Client: The target is Rare lipoprotein A. Where does the antibody sit on it?

Consultant: The Fv is modelled against a patch of beta strands and adjoining loops. All structures and outcomes here are computational predictions, not assay measurements.

Client: The target sequence is: MLKYKSIIILCALLVINANVQAKQIIHKLHGTASWYSYQKGNRSHKTASGEIFSPHKLTAAHKTLPFGTKVLVTNLDNRQSVLVTITDRGPFIKGRVVDLSKAAALKIGIKGIQKVSMQIVS

The starting design is: VH: QVKLVQSGAEVKKPGASVKVSCKASGYTFTDYYTAWVRQAPGQGLEWIGEIYAKRGKTNYAQKFQGRATMTADTSTSTVYMELSSLRSEDTAVYYCARMNIPRLYYAVWGQGTTVTVSS VL: DIQMTQSPSSLSASVGDRVTITCQASQDVNYVLNWYQQKPGKAPKLLIYYIKKLQSGVPSRFSGSGSGTDYTFTISSLQPEDIATYYCQQSSNLTITFGGGTKVEIK

A model of the two together, with the target as the first chain:
Amino acid sequence: MLKYKSIIILCALLVINANVQAKQIIHKLHGTASWYSYQKGNRSHKTASGEIFSPHKLTAAHKTLPFGTKVLVTNLDNRQSVLVTITDRGPFIKGRVVDLSKAAALKIGIKGIQKVSMQIVS
Amino acid sequence: QVKLVQSGAEVKKPGASVKVSCKASGYTFTDYYTAWVRQAPGQGLEWIGEIYAKRGKTNYAQKFQGRATMTADTSTSTVYMELSSLRSEDTAVYYCARMNIPRLYYAVWGQGTTVTVSS
Amino acid sequence: DIQMTQSPSSLSASVGDRVTITCQASQDVNYVLNWYQQKPGKAPKLLIYYIKKLQSGVPSRFSGSGSGTDYTFTISSLQPEDIATYYCQQSSNLTITFGGGTKVEIK
Repeated sequence: MLKYKSIIILCALLVINANVQAKQIIHKLHGTASWYSYQKGNRSHKTASGEIFSPHKLTAAHKTLPFGTKVLVTNLDNRQSVLVTITDRGPFIKGRVVDLSKAAALKIGIKGIQKVSMQIVS
Repeated sequence: QVKLVQSGAEVKKPGASVKVSCKASGYTFTDYYTAWVRQAPGQGLEWIGEIYAKRGKTNYAQKFQGRATMTADTSTSTVYMELSSLRSEDTAVYYCARMNIPRLYYAVWGQGTTVTVSS
Repeated sequence: DIQMTQSPSSLSASVGDRVTITCQASQDVNYVLNWYQQKPGKAPKLLIYYIKKLQSGVPSRFSGSGSGTDYTFTISSLQPEDIATYYCQQSSNLTITFGGGTKVEIK
């Protein structure tokens, strides 16, 4: 977690277009997505951004994108899309590029692990 | 080079059906949705529906449910659109177009097929 | 189905004028809002996707903006070759819809 925050900050500071370059690279990524739930014993869960996780908000976790990044996630099977805000880190599973909140996953018909495309939009 | 080539013009009587073809080349046909969009004389663009060739999955605009039928022949990379129970208001230019995935726009269009419905 | 209300339906302007076309969606289109140009007898040509991103080869005098349900297409300095009809289009759900079109003419 701390390593990824440091890398993102350095990327933003080292190159005038570092943030733009990261957005260009990331918006063409393909991989798999899932949605995540947290254990029921804890009614509040802070994300890596410090926000309280809500399964009803359109949010997602990503390994390296700056918190607050808006990303269009497209389900490659049905071509439905949802705009999410990056608020958390992960997933740290090979091939998995994004974990969606429940609301985001439902909006594009994700029923488990699904192939998606991600594109930075703002 | 990516292109879509459509069948030739059709003249039909009210009550008949028309079947228009759209042959794809220069890309992996089964990875893309292909849509049909029509334009009556002097009017705007009207989306009819689409087909995903890999799975044969179709989505139709509500107005065309039950009248439009789309099929794909993956061996020839060809999409067909059949419109039944034709009326004079179905007179239009019919375009096929490829949906870009993941950007969700139409950048590749066929040349259009004129369908004229006259009594 | 999402309704796309485009205005004006037609306009006439001089070469060099700034032209503005609006498009209102019946609901949020989830950033997937595109603009097309169509010249008589031709298929539509994609100009702008994702509200404001120019397709390759499109002159910089074309631009888009907006959010939520309200979108704007602008030609900063109208040229003779820009005589065409312009359409907004959304791809945010399973059914695709176009605006009614705006015919742009030179005075």

How do they meet?

Consultant: Numbering runs sequentially along each chain. Binder residues carry HC or LC for heavy or light chain; unprefixed residues are the target's.

Target Arg79 forms a salt bridge with HC Glu50, lies against HC Tyr33, HC Met99, HC Ile101 and LC Ile96, and hydrogen-bonds to the backbones of LC Asn93 and LC Leu94. Along the strands, LC Val32 and LC Tyr50 meet Leu72, LC Tyr31 meets Val121, and HC Pro102 rests on Ser117.

Client: What happens with HC Tyr52 to Asn and LC Val32 to Leu?

Consultant: Predicted affinity rises, and this variant becomes the working design. HC position 52 has no steady contact before or after. LC Leu32 keeps the contact with Leu72, where a longer hydrophobic side chain may fit better, though either edit could be responsible. The gain comes despite lost hydrogen bonds from LC Tyr50 to Gln119 and LC Asn93 to Arg79, and lost packing by LC Ile96.

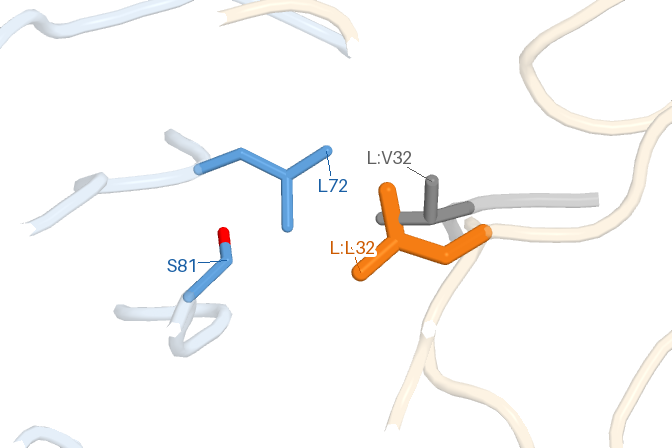
LC Val32 to Leu near Leu72 and Ser81, with the old side chain gray, the new one orange and target residues blue. Only one of the repeated predictions is pictured each time, with dashes for its possible hydrogen bonds; some don't hold up in repeat predictions, and the text doesn't count them.

Client: And HC Glu50 to Trp with LC Leu32 to Glu?

Consultant: Predicted binding is far weaker, and no reliable pose emerges. The old contacts suggest why: Arg79 loses its salt-bridge partner to a bulky ring, while a charge replaces the leucine against hydrophobic Leu72. Neither edit is kept.

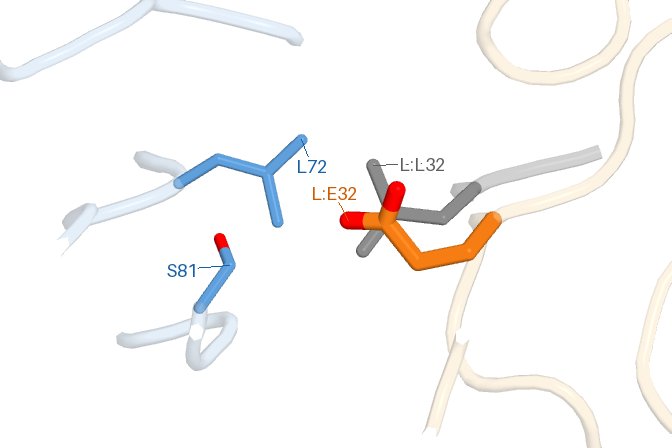
LC Leu32 to Glu, overlaid on the earlier pose beside Leu72 and Ser81.

Client: What about HC Tyr33 to Gln, HC Pro102 to Asn, LC Asn30 to Leu and LC Ile96 to Tyr?

Consultant: Predicted affinity falls sharply, so the working design stands. HC Tyr33 covers Asn78 and Arg79 there, and HC Pro102 lies on Ser117 and Gln119, while the two LC residues only graze the target. Losing that packing may hurt, but the variant's placement is too uncertain to tell.

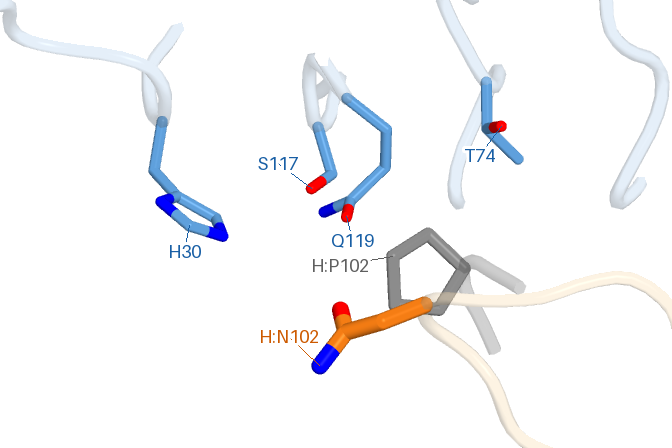
HC Pro102 to Asn, overlaid on the earlier pose near His30, Ser117 and Gln119.

Client: How about HC Tyr33 to Asp, HC Met99 to Gln, HC Pro102 to Thr and LC Leu94 to Tyr?

Consultant: This set is predicted to be strongly deleterious and is dropped. No dependable pose remains. All the replaced residues except the proline touch Arg79, so the edits plausibly dismantle its enclosure.

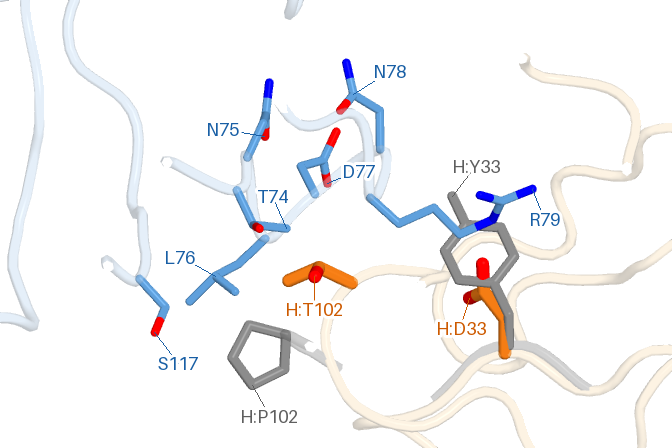
HC Pro102 to Thr and HC Tyr33 to Asp, overlaid on the earlier pose near Asp77, Arg79 and Ser117.

Client: And HC Tyr33 to Gln with HC Met99 to Lys?

Consultant: Predicted affinity is again much lower, with no settled pose, and both are discarded. Lysine would put a positive charge where methionine touches positive Arg79. This variant and the previous two all remove the ring at HC position 33, suggesting that it matters, though none isolates it.

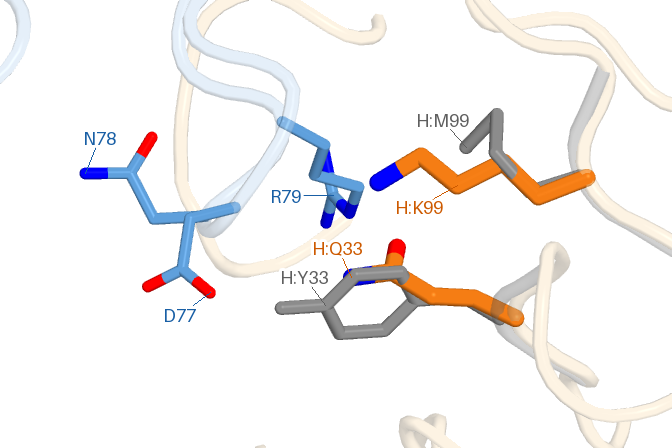
HC Tyr33 to Gln and HC Met99 to Lys, overlaid on the earlier pose near Asp77, Asn78 and Arg79.

Client: What do HC Arg55 to Lys and LC Ser91 to Asp do?

Consultant: They are predicted to diminish binding and are not kept. HC Lys55 preserves the salt bridge to Asp77, and LC Asp91 turns a glancing contact with Arg79 into another salt bridge. These favorable-looking contacts do not explain the loss.

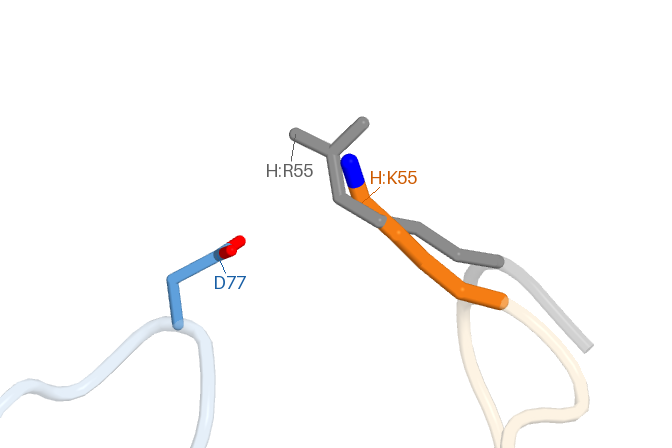
HC Arg55 to Lys beside Asp77.

Client: What about HC Tyr33 to Phe and LC Lys53 to Arg?

Consultant: Predicted binding is stronger, and both join the working design. HC Phe33 gives up the hydrogen bond to the Asp77 backbone but still covers Asn78 and Arg79, so the ring seems more important than the hydroxyl. LC Arg53 hydrogen-bonds to the Ile120 backbone, whereas lysine has no lasting contact.

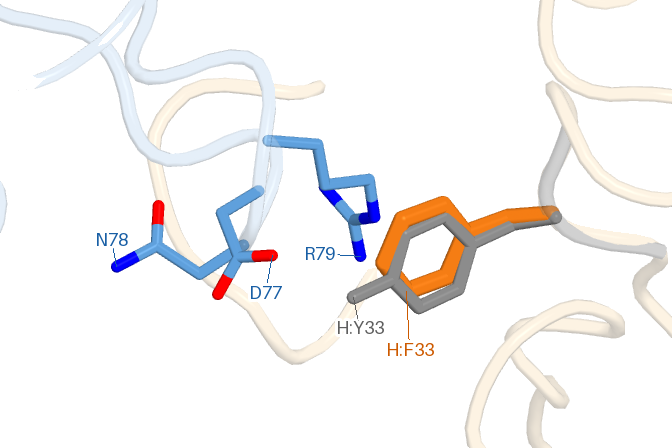
HC Tyr33 to Phe beside Asp77, Asn78 and Arg79.

Client: And HC Leu104 to Glu with LC Asn30 to Phe?

Consultant: Predicted affinity falls steeply, and neither is retained. In the working design, HC Leu104 touches Thr74 and Arg79, and LC Asn30 touches Leu83. The variant has no trustworthy pose, but burying a carboxylate may cost more than the nearby arginine repays, or the phenylalanine may not fit.

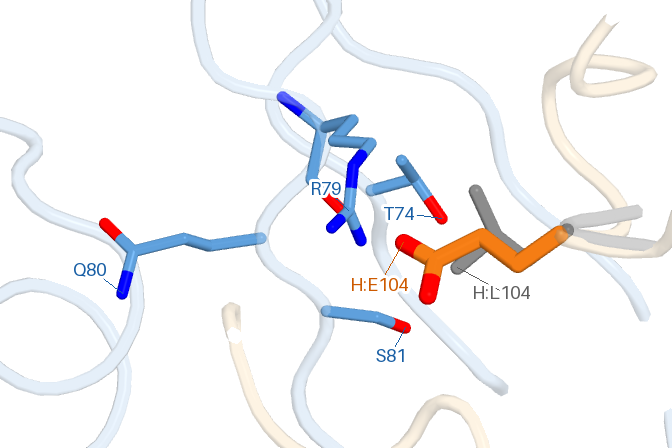
HC Leu104 to Glu, overlaid on the earlier pose near Thr74 and Arg79.

Client: What if HC Phe33 returns to Tyr, with LC Arg53 to Glu?

Consultant: Predicted affinity is lower, so the working design stays. The tyrosine regains its bond to Asp77, but LC Glu53 cannot donate a hydrogen bond as arginine does, and the Ile120 link disappears. LC Tyr31 also loses contact with Leu83, and LC Tyr50 with Val121. Those strand contacts may outweigh the recovered bond.

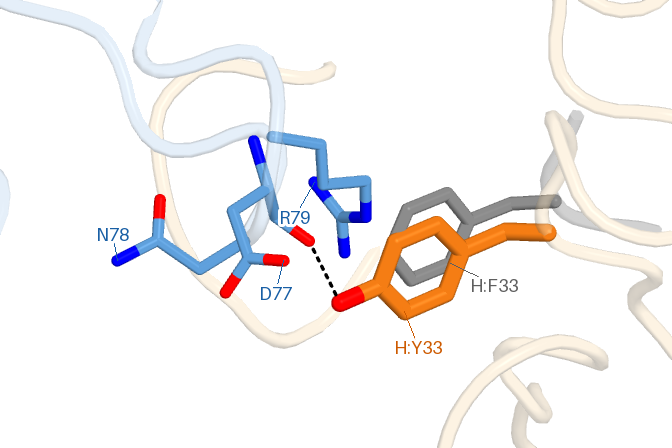
HC Phe33 to Tyr beside Asp77, Asn78 and Arg79.

Client: How do HC Ile101 to Leu, HC Pro102 to Asp, LC Tyr50 to Phe and LC Asn93 to Ser fare?

Consultant: Together they are predicted to boost binding, and all carry forward. HC Leu101 settles against Leu76 and Arg79, which isoleucine only brushes. HC Asp102 keeps the Gln119 contact and adds hydrogen bonds to His30 and Ser117, which proline's side chain cannot make. Neighboring HC Arg103 now reaches Gln119 too.

LC Phe50 still covers Leu72, Gln119 and Val121, and LC position 93 remains marginal at Arg79. The visible gains are on the HC, but no edit can take sole credit.

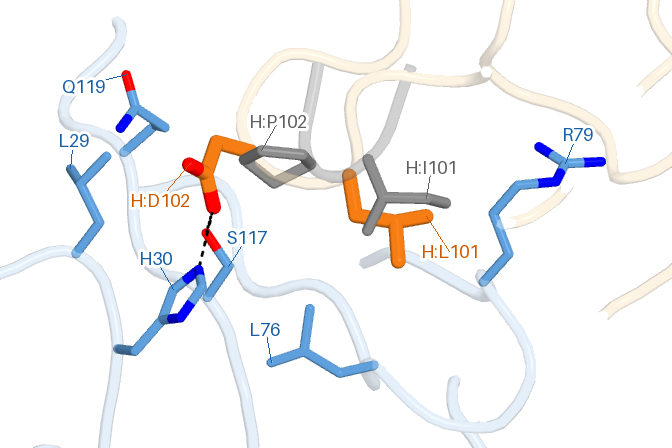
HC Pro102 to Asp and HC Ile101 to Leu near His30, Leu76, Arg79 and Ser117.

Client: And HC Arg103 to Tyr with LC Asn30 to Tyr?

Consultant: Predicted binding is weaker, and the pair is set aside. The tyrosines keep the respective contacts with Gln119 and Leu83, and LC Ile96 gains packing against Arg79, so the contacts offer no clear reason.

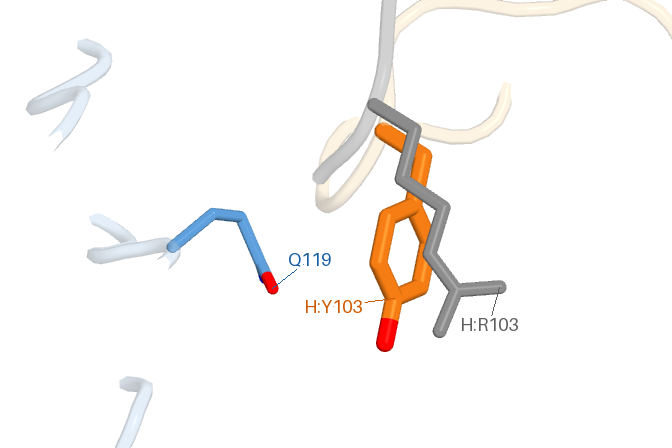
HC Arg103 to Tyr beside Gln119.

Client: What about LC Leu32 to Phe and LC Phe50 to Ile?

Consultant: Predicted affinity is far lower, leaving the working design unchanged. LC Phe32 touches Ser81 as well as Leu72, but LC Ile50 loses Leu72 and Val121, keeping only Gln119. HC Asp102 loses its Ser117 bond, and both it and HC Arg103 leave Gln119, although the HC Leu101 backbone gains a bond to Ser117. Moving the ring between these positions may unsettle the fit across the strands.

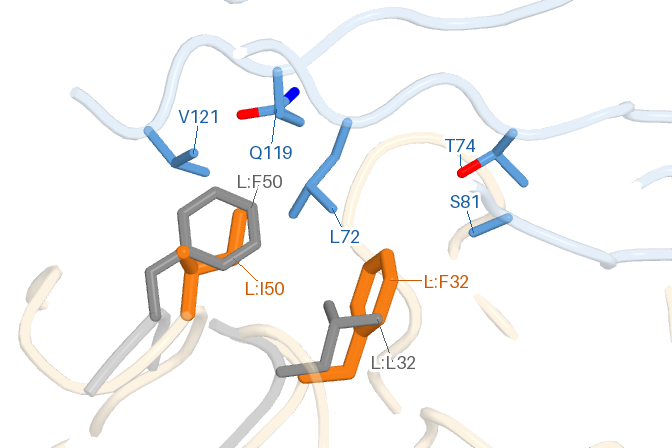
LC Phe50 to Ile and LC Leu32 to Phe near Leu72, Ser81, Gln119 and Val121.

Client: And HC Asp102 to Asn with HC Leu104 to Trp?

Consultant: They are predicted to diminish binding greatly and are dropped. The complex cannot be placed with confidence. Neutral asparagine may be a poorer partner for His30 and Ser117, and tryptophan may crowd the space leucine fills beside Arg79.

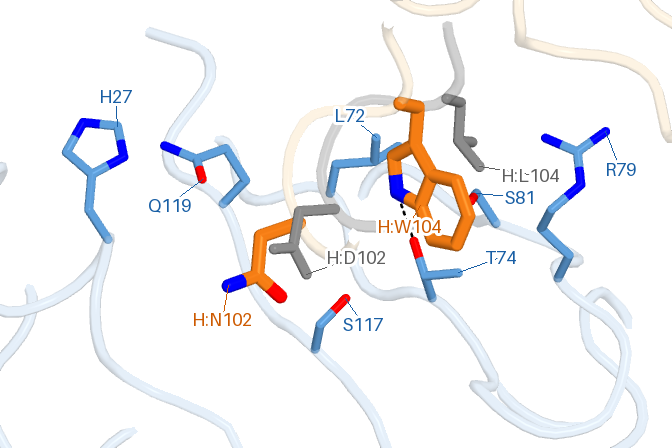
HC Asp102 to Asn and HC Leu104 to Trp near Thr74, Arg79, Ser117 and Gln119.

Client: What happens with HC Phe33 to His and HC Asn52 to Ala?

Consultant: Predicted affinity falls, so neither stays. HC Phe33 by now spans Asp77, Asn78 and Arg79, while the smaller, more polar histidine touches only Arg79. HC Asn52 hydrogen-bonds to the Asp77 backbone in the working design, and alanine loses that bond. Both edits seem to loosen the hold on this loop.

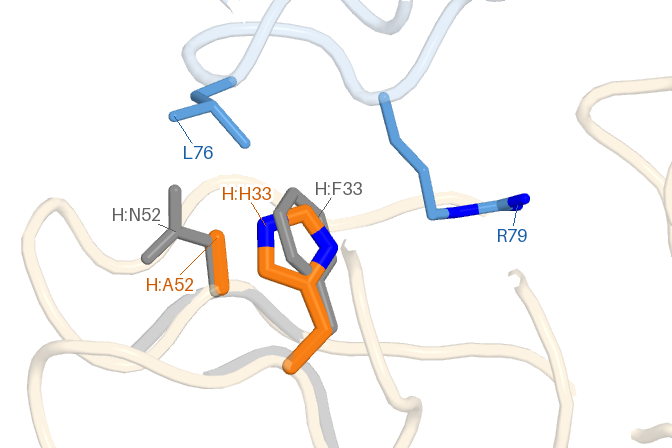
HC Phe33 to His and HC Asn52 to Ala near Leu76 and Arg79, with the old binder overlaid on the new pose.

Client: How about HC Phe33 to Tyr, HC Ala53 to Pro, HC Leu101 to Ile and LC Phe50 to Tyr?

Consultant: The combination is predicted to be deleterious and is not adopted. HC Tyr33 touches Arg79 but loses Asp77 and Asn78. HC Ile101 and LC Tyr50 keep their predecessors' partners, and HC position 53 has no steady contact either way. Reduced loop coverage may contribute, as might proline's backbone constraint.

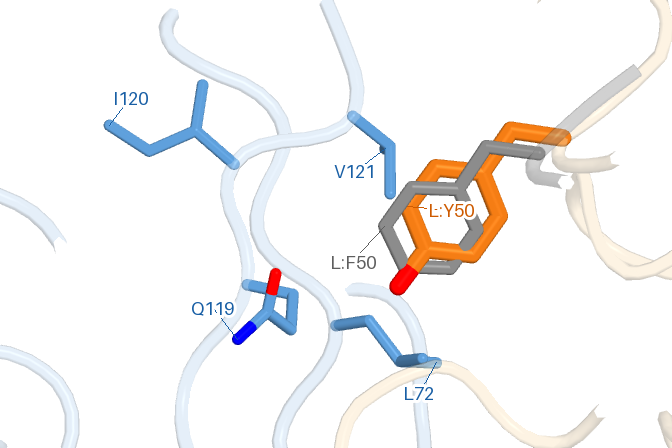
LC Phe50 to Tyr near Leu72, Gln119 and Val121.

Client: And HC Asp102 to Lys with LC Asn30 to Ser?

Consultant: Predicted binding is weaker, and the working design holds. HC Lys102 loses the hydrogen bonds to His30 and Ser117 and only skims the strands, suggesting that a short acceptor suits this spot better than a long cation. LC Ser30 still touches Leu83, and HC Leu104 gains a contact with Leu72.

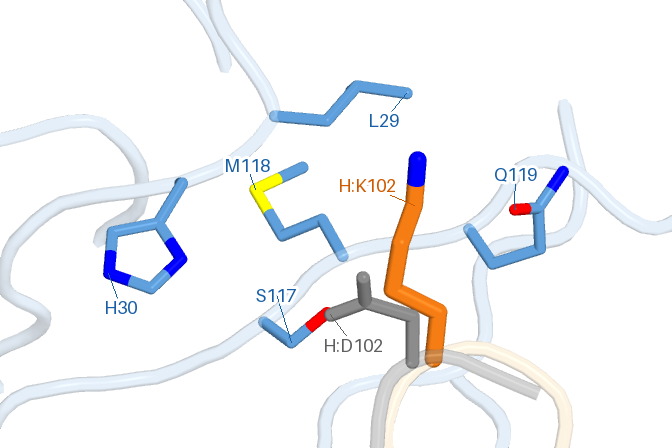
HC Asp102 to Lys near His30, Ser117 and Gln119.

Client: Which design is best overall?

Consultant: The one carrying HC Phe33, HC Asn52, HC Leu101, HC Asp102, LC Leu32, LC Phe50, LC Arg53 and LC Ser93. Its predicted affinity is far higher than the starting design's, and its interface is modelled with confidence.

Its sequence is: VH: QVKLVQSGAEVKKPGASVKVSCKASGYTFTDYFTAWVRQAPGQGLEWIGEINAKRGKTNYAQKFQGRATMTADTSTSTVYMELSSLRSEDTAVYYCARMNLDRLYYAVWGQGTTVTVSS VL: DIQMTQSPSSLSASVGDRVTITCQASQDVNYLLNWYQQKPGKAPKLLIYFIKRLQSGVPSRFSGSGSGTDYTFTISSLQPEDIATYYCQQSSSLTITFGGGTKVEIK

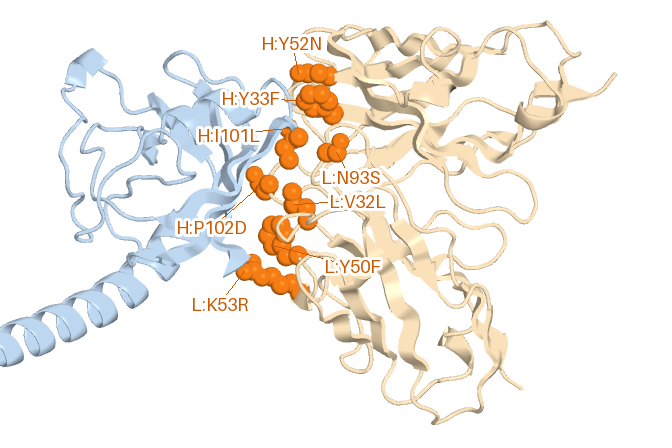
The whole final complex, with the target pale blue, the binder pale orange and side chains that differ from the start as orange spheres.

Client: So what does this target want from a binder?

Consultant: Because the edits come in groups, single-position preferences are inferences. The predictions favor enclosing Arg79 with an acid at HC position 50, a phenyl ring at HC position 33, and aliphatic side chains such as HC Met99, HC Leu101, HC Leu104 and LC Leu94. Nearby, HC Asn52 and HC Arg55 supply a hydrogen bond and a salt bridge to Asp77.

On the strands, they favor hydrophobic cover of Leu72 by LC Leu32 and LC Phe50, whose ring also reaches Val121 alongside LC Tyr31. The polar partners are a short acid at HC position 102 for His30 and Ser117, and a long donor, LC Arg53, for the Ile120 backbone.

They disfavor polar replacements for the ring at HC position 33, charges or extra bulk in place of the packing aliphatics, and losing the ring at LC position 50 or the acid at HC position 102. An extra salt bridge or hydrogen bond does not guarantee higher predicted affinity.